User: An arginine, long and positively charged, sits on a helix at the site in question. The target is a bacterial methylated-DNA--protein-cysteine methyltransferase, a DNA repair protein, and the starting design is a 70-residue minibinder.

Target: MFNQLIHTPIGWLNIKASDKGVVAIEFNADQAASQKMNTVTQQCFEQLSEYFTGVRKVFSVSLDMQGTDFQQQVWRALEQVEFGQTCSYTDIAVGVSSPKAVRAVGAANGRNPVPIIVPCHRVIGRSGKLTGYAGGIDTKAWLLTHEGTNFLSK

Starting binder: MDFANFTNEEYVEEFIYLYRELTGEEPTDEMIDDFREVIEELRELGLLKDPSFLRETLRDIVLLIYEDLR

The two are predicted to dock like this:
């Protein structure tokens, strides 16, 4: 397992990777933690840096996410929600051909190991209100504002 | 520890415990019935196999039910 720390406007993040791809991005990382980098963590660092400066809207780094088949389906559906857009939990449930599994979709969204790159922050309630987020509601609001999203108009 | 061996009643007991912990309120019968359906759906989807998923999933499910049905 490889890792690399990055300092961002939302705090320190820890990029975790295998040789195959990014495994996790962890919020609130310890800035004093040791690092063991590889080419995946370096590429991810560069792309996240570009995202936070506003020049990158689409990520191309490889992912190596672990999860059930259902989780993987939800995370792939999340990848289709473009920068500056949002969707509801119901929209994702329809997208994975499980429209009645809204609760399970919400759970899979919250267990997204690679936030930001797999954009779980772009899923909001049908009312437009922010629900939970692994990095906290303030982080979710920051990311949506950074992307130019109109969630606060609701 | 083996969460795959939980009966539906044991899942309901855990839901009620987490609901109280996270909200400070008692879940309604409607919320408990919603959760029973969720457990059956998770079982059909094979999502009850991973113990770490189960703990985090139950907390998120409690919050989703609370927001939707409160």
């Amino acid at each position: 397992m490889f890792n690399q720390l990055i300092h961002t406007p939302i705090g320190w993040l820890n990029i975790k990777a295998s040789d195959k791809g990014v495994v996790a991005i962890e919020f609130n990382a310890d800035q004093a933690a040791s690092q063991k980098m590889n080419t995946v963590t370096q590429q991810c660092f560069e792309q996240l840096s570009e995202y936070f400066t506003g020049v990158r809207k689409v990520f191309s780094v490889s992912l190596d996410m672990q999860g059930t088949d259902f989780q993987q389906q939800v995370w792939r559906a999340l990848e289709q929600v473009e920068f500056g857009q949002t969707c509801s939990y119901t929209d994702i449930a329809v997208g994975v051909s499980s429209p009645k599994a809204v609760r399970a979709v919400g759970a899979a969204n919250g267990r997204n190991p690679v936030p930001i790159i797999v954009p779980c922050h772009r899923v909001i309630g049908r009312s437009g209100k922010l629900t939970g987020y692994a990095g906290g509601i303030d982080t979710k609001a920051w990311l949506l504002t950074h992307e130019g999203t109109n969630f606060l108009s609701k | 520890m083996d969460f795959a061996n939980f009966t539906n009643e044991e899942y309901v007991e855990e839901f009620i415990y987490l609901y109280r912990e996270l909200t400070g309120e008692e879940p309604t019968d409607e919320m408990i019935d919603d959760f029973r359906e969720v457990i059956e759906e998770l079982r059909e989807l094979g999502l009850l196999k991973d113990p770490s998923f189960l703990r985090e999933t139950l907390r998120d499910i409690v919050l989703l039910i609370y927001e939707d049905l409160r």

How are swaps in the binder judged?

Reply: Nothing is measured in a lab: the structures are computed, and each effect is called from how a prediction model rates the interface. Every variant is built on the running best and compared with it. The starting design has no reliable placement on the target, so its residues have no dependable contacts.

User: What does E to Y at position 56, in the binder's third helix, do?

Reply: The predicted effect is negative. An aromatic ring replaces a negative charge, but the binder still has no settled position, so contacts cannot explain the loss.

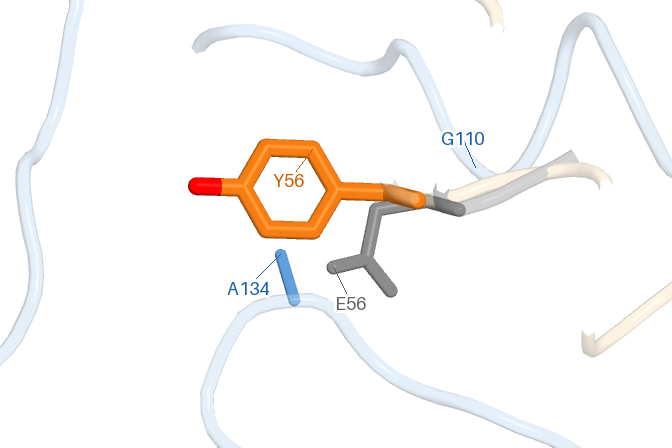
E to Y at binder position 56 near target G110 and A134, with the old side chain gray, the new one orange and target residues blue. These views use one predicted model apiece and draw its polar contacts as dashes; the text counts only contacts that most of the models share.

User: How about F to V at position 53, in a loop, with I to E at 65, in the third helix?

Reply: The pair comes out behind in the prediction. Both swaps remove hydrophobic surface, though with the docking still uncertain, neither can be singled out.

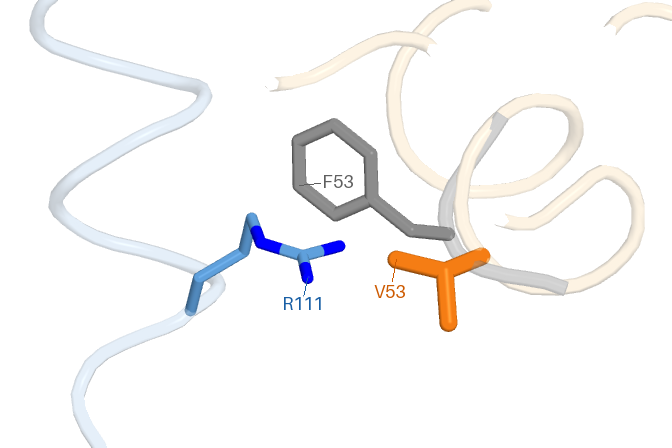
F to V at binder position 53, with target R111.

User: And L to G at position 64, also in the third helix?

Reply: That is a predicted loss, again without a trustworthy pose. Glycine gives up the side chain and tends to loosen helices, either of which might matter.

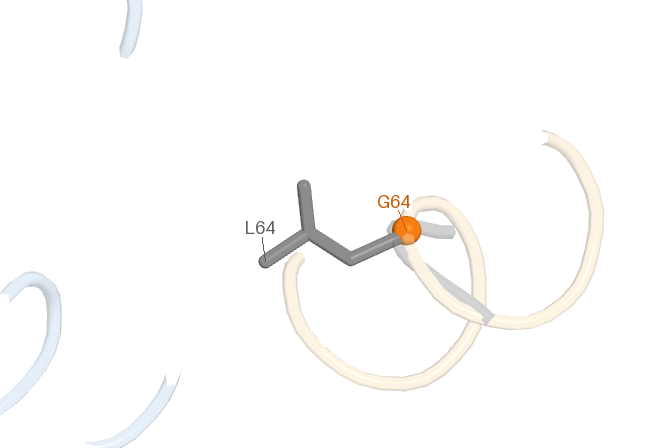
L to G at binder position 64, with no target residue close enough to draw.

User: Suppose that helix takes E to Q at position 56, L to F at 64 and D to E at 68.

Reply: This variant is less likely to bind, by the model. Its placement remains unresolved, leaving no contacts to interpret.

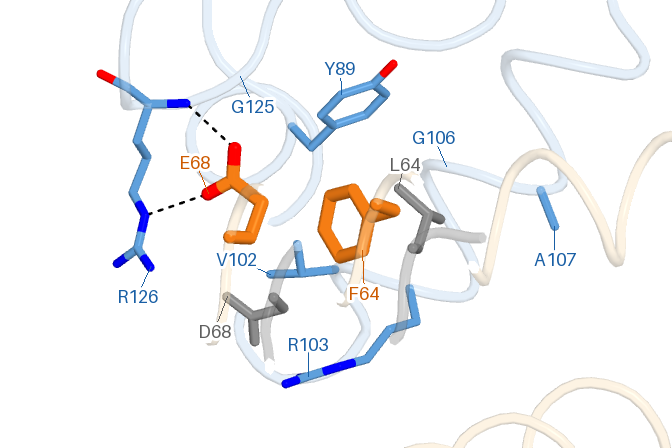
L to F at binder position 64 and D to E at 68, with target residues including Y89, R103 and R126.

User: What about L to Y at position 42, in the second helix?

Reply: It is predicted to bind more weakly. Tyrosine is bulkier and more polar, but no firm pose shows whether that is why. The starting design remains the running best.

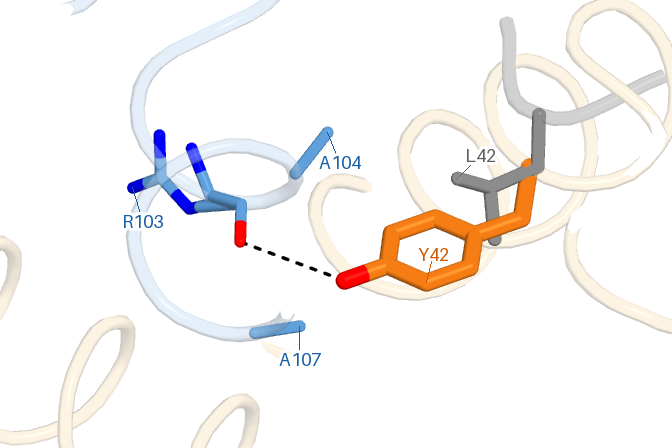
L to Y at binder position 42, with target R103, A104 and A107.

User: In the same helix, what does V to A at position 38 do?

Reply: It brings a predicted gain and becomes the running best. The binder now has a credible pose, with A38 resting against the target's helical arginine, R103. The smaller side chain may leave room for that arginine, and alanine also suits helices better than valine.

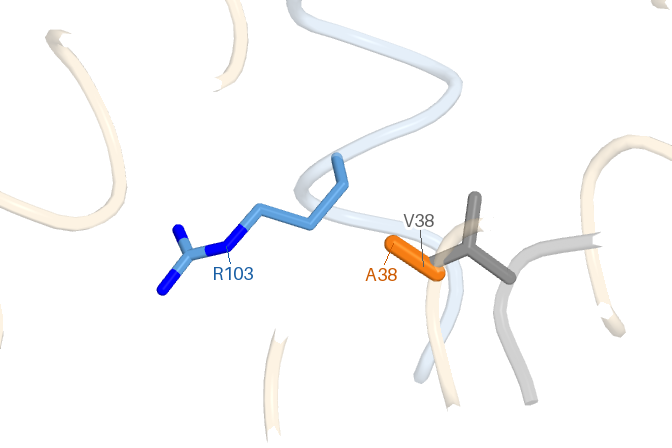
V to A at binder position 38, with target R103.

User: Take D to Q at position 60 with I to V at 61. D60 grazes target G106, G110 and G132, while I61 brushes target R103 and A107.

Reply: This variant comes out ahead in the prediction, and both swaps are kept. Q60 hydrogen-bonds to target Y89 and lies against target G106, while V61 keeps the same faint contacts. Binder F53 also gains packing on target R111. Glutamine's longer reach may help, but the swaps are not tested apart.

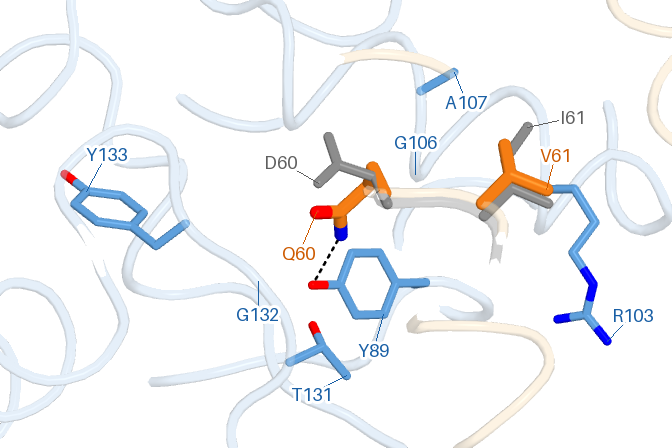
D to Q at binder position 60 and I to V at 61, with target residues including Y89, R103, G106 and A107.

User: What of D to E at position 34 with E to L at 67? D34 forms a salt bridge with target R103. E67 sits against target G125 and T131 and hydrogen-bonds to target S127.

Reply: The predicted effect is strongly negative, and the binder loses its defined position. Leucine's side chain cannot make that hydrogen bond, and the longer acid at 34 may fit the arginine less well. Either could be responsible.

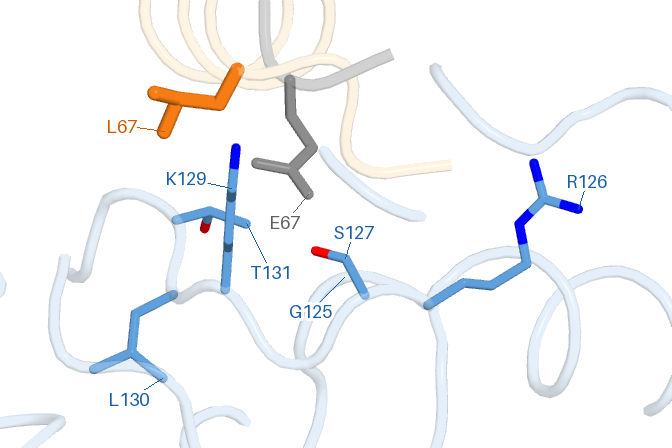
E to L at binder position 67, with target residues including G125, S127 and T131.

User: How does F to I at position 53 fare with I to M at 65? F53 leans on target R111, and I65 on target R103.

Reply: It is a large predicted loss, with no dependable pose left. Both replacements are hydrophobic, so shape may matter: a flat ring becomes a branched chain, and a branched chain becomes a flexible one.

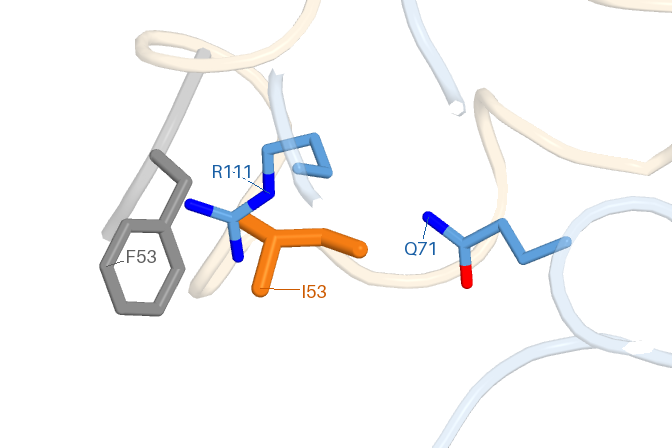
F to I at binder position 53, with target Q71 and R111.

User: Consider F to W at position 53, Q to Y at 60 and R to W at 70. F53 meets target R111, Q60 contacts target Y89 and G106, and R70, at the binder's end, is near the like-charged target K129.

Reply: The variant is much less likely to bind, by the model, and its docking becomes uncertain. The large rings may crowd the interface, outweighing any relief from removing the charge repulsion.

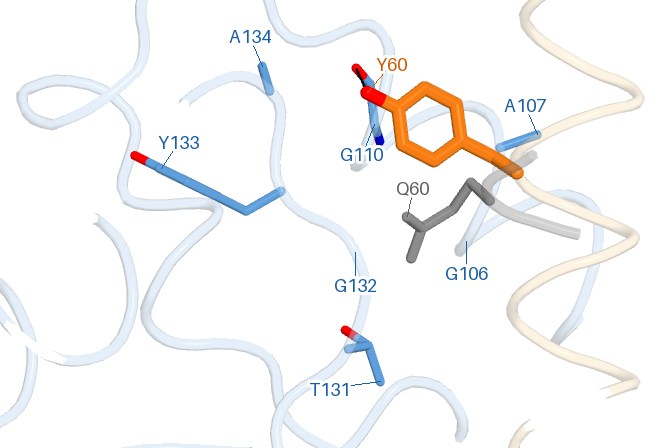
Q to Y at binder position 60, with target residues including G106, A107, G110 and G132.

User: What about L to M at position 63 with R to E at 70? L63 only skims target T131 and G132, and R70 still lies near target K129.

Reply: This pair falls far behind in the prediction. M63 keeps the light contacts. E70 hydrogen-bonds to the backbone of target Y89, T90 and R126, bonds to target T90 as well, and packs against target Y89 and V102. However, binder Q60 loses target G106, binder E67 loses its bond to target S127, and binder D68 stops packing on target R103. The new attachment seems to come at the expense of the third helix's fit.

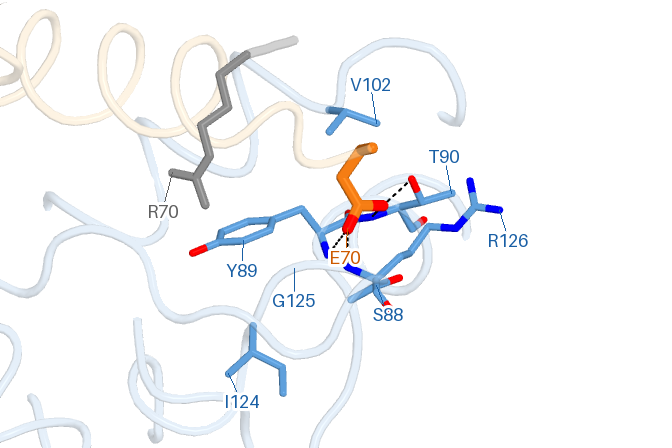
R to E at binder position 70, with target residues including Y89, T90, V102 and R126.

User: And L to I at position 63 with I to L at 65? L63 is at the fringe of target T131 and G132, and I65 rests on target R103.

Reply: Binding is predicted to be much weaker, and no clear pose survives. These swaps only move a branch point in each side chain, which suggests sensitivity to shape at one position or both.

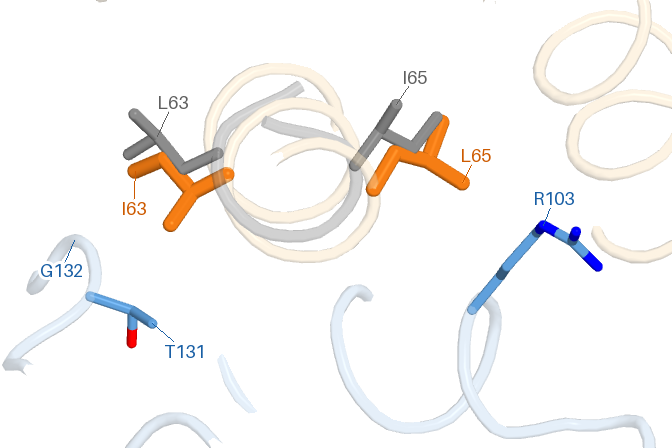
L to I at binder position 63 and I to L at 65, with target R103, T131 and G132.

User: What happens with E to K at position 37, F to H at 53 and Q to D at 60? E37 has no consistent target contact, F53 lies against target R111, and Q60 has its contacts with target Y89 and G106.

Reply: The predicted effect is positive, making this the running best. K37 has no regular partner either, and H53 keeps the packing on target R111, perhaps because it is a flat ring of modest size. D60, the starting residue restored, only grazes target G110 and G132. The contacts do not explain the gain, but the hydrogen bond to target Y89 appears dispensable.

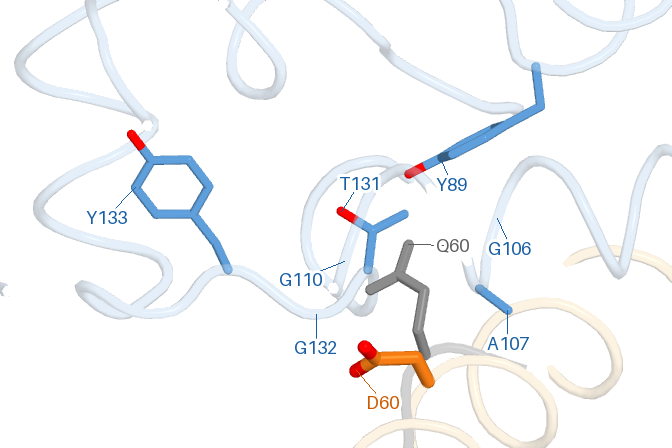
Q to D at binder position 60, with target residues including Y89, G106, G110 and G132.

User: On this background, what do L to F at position 64 and D to E at 68 do? L64 touches target Y89 and R103, and D68 packs and forms a salt bridge with target R103.

Reply: The variant is predicted to bind more tightly, and both swaps carry forward. The pose shifts, with F64 spanning target Y89, V102, R103 and G106, and E68 packing against and hydrogen-bonding to target T131. Binder D34 and K37 now press on target R103, despite the lysine's like charge. Binder L42 and L47 lose target A104, and L47 also leaves target Q71.

The broader ring plausibly fills its patch better, though its share is not isolated. Both swaps lost earlier alongside Q56 in an unsettled binder, so their value seems to depend on context.

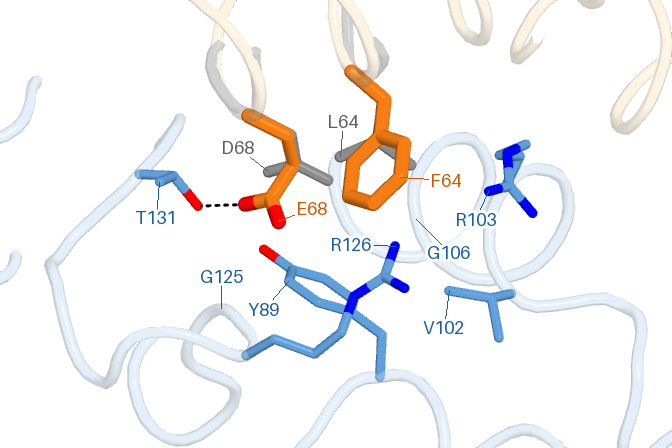
L to F at binder position 64 and D to E at 68, with target residues including Y89, V102, R103, G106 and T131.

User: How about E to Q at position 41 with E to Y at 56? E41 packs on target K100, A101 and R103, hydrogen-bonds to the backbone of target R103 and A104, and forms a salt bridge with that arginine. E56 lies along target R111 and pairs with its charge.

Reply: The result is a large predicted loss, and the placement becomes unreliable. Both salt bridges are removed. E41 is a likely suspect, since a carboxylate suits both an arginine and backbone NH groups, but Y56 also lost on its own in the starting design.

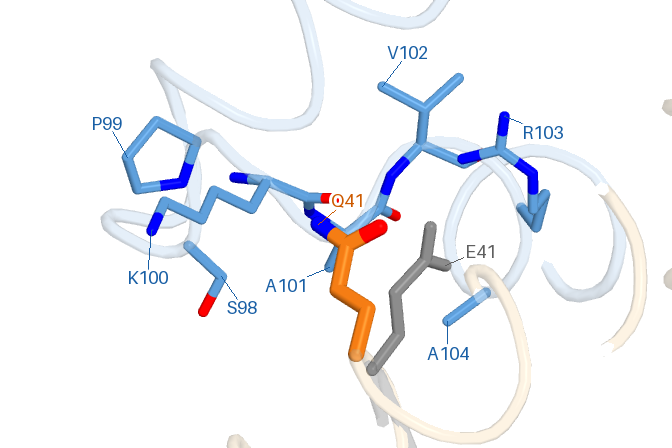
E to Q at binder position 41, with target residues including K100, A101, R103 and A104.

User: What does L to F at position 47 do? This loop leucine sits against target F70.

Reply: It comes out behind in the prediction. F47 still meets target F70, so the contacts give no clear cause. The rigid ring may fit there less comfortably than leucine.

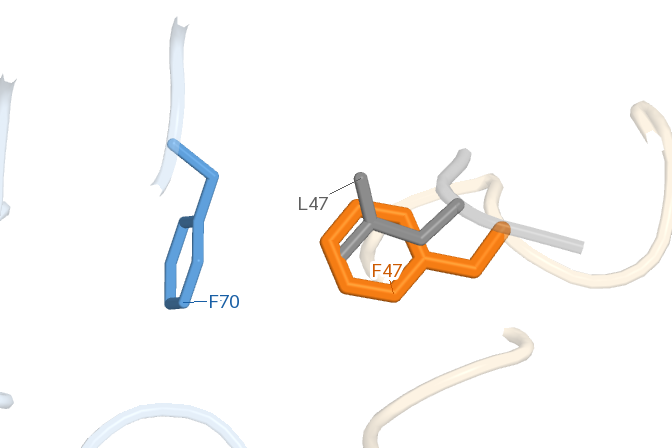
L to F at binder position 47, with target F70.

User: And D to N at position 50 with E to Q at 56? D50, in a loop, has no lasting target contact, while E56 has its packing and salt bridge with target R111.

Reply: This variant is more likely to bind, by the model, and both swaps stay. N50 still has no steady partner, and Q56 keeps the packing without the salt bridge. In this design binder D60 pairs with target R111, which may make the charge at 56 unnecessary. Trimming negative charge from an acidic binder could help, but neither swap is isolated.

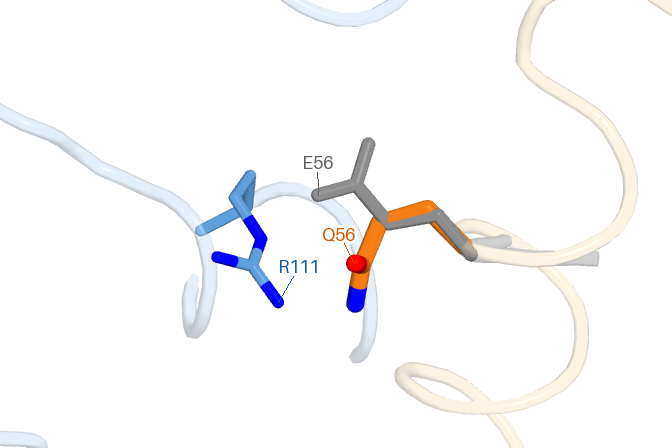
E to Q at binder position 56, with target R111.

User: Which design is best overall?

Reply: That last variant, which comes out far ahead of the start in the prediction and has a confidently modelled interface. It differs from the start by K37, A38, N50, H53, Q56, V61, F64 and E68.

Final binder: MDFANFTNEEYVEEFIYLYRELTGEEPTDEMIDDFRKAIEELRELGLLKNPSHLRQTLRDVVLFIYEELR

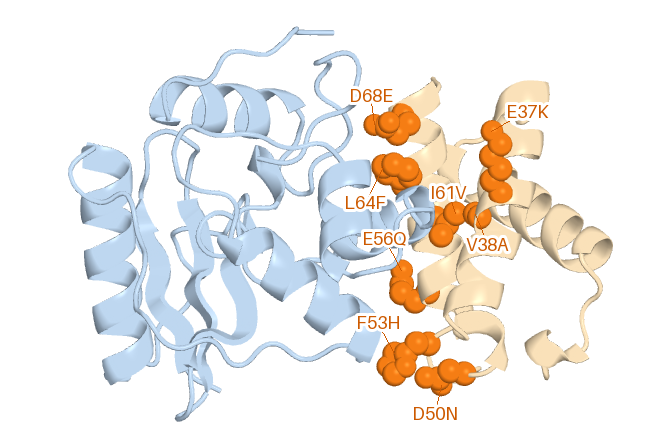
The whole final complex, with the target pale blue, the binder pale orange and side chains that differ from the start as orange spheres.

User: So what does this target want from a binder?

Reply: The predictions favor surrounding target R103. Binder D34 and E41 supply negative charge, with E41 also bonding to the target's backbone, while a small A38 and hydrophobic F64 and I65 pack against the arginine. The alanine is the only gain isolated to a single swap. The ring at 64 also covers target Y89 and G106.

Around that center, the favored design sets leucines 45 and 47 against target F70, and H53 against target T68. Target R111 gets packing from a neutral Q56 and a charge partner in D60. Glutamates 67 and 68 meet the target loop at G132 and T131, respectively.

The predictions disfavor valine at 38, glycine at 64, phenylalanine at 47 and tyrosine at 42 or 56, though most of those comparisons involve an uncertain pose. On evidence from combined swaps only, they also argue against neutralizing E41, making 67 hydrophobic, replacing I65, adding several bulky rings at once, or gaining contacts at the binder's tip at the cost of those along its third helix.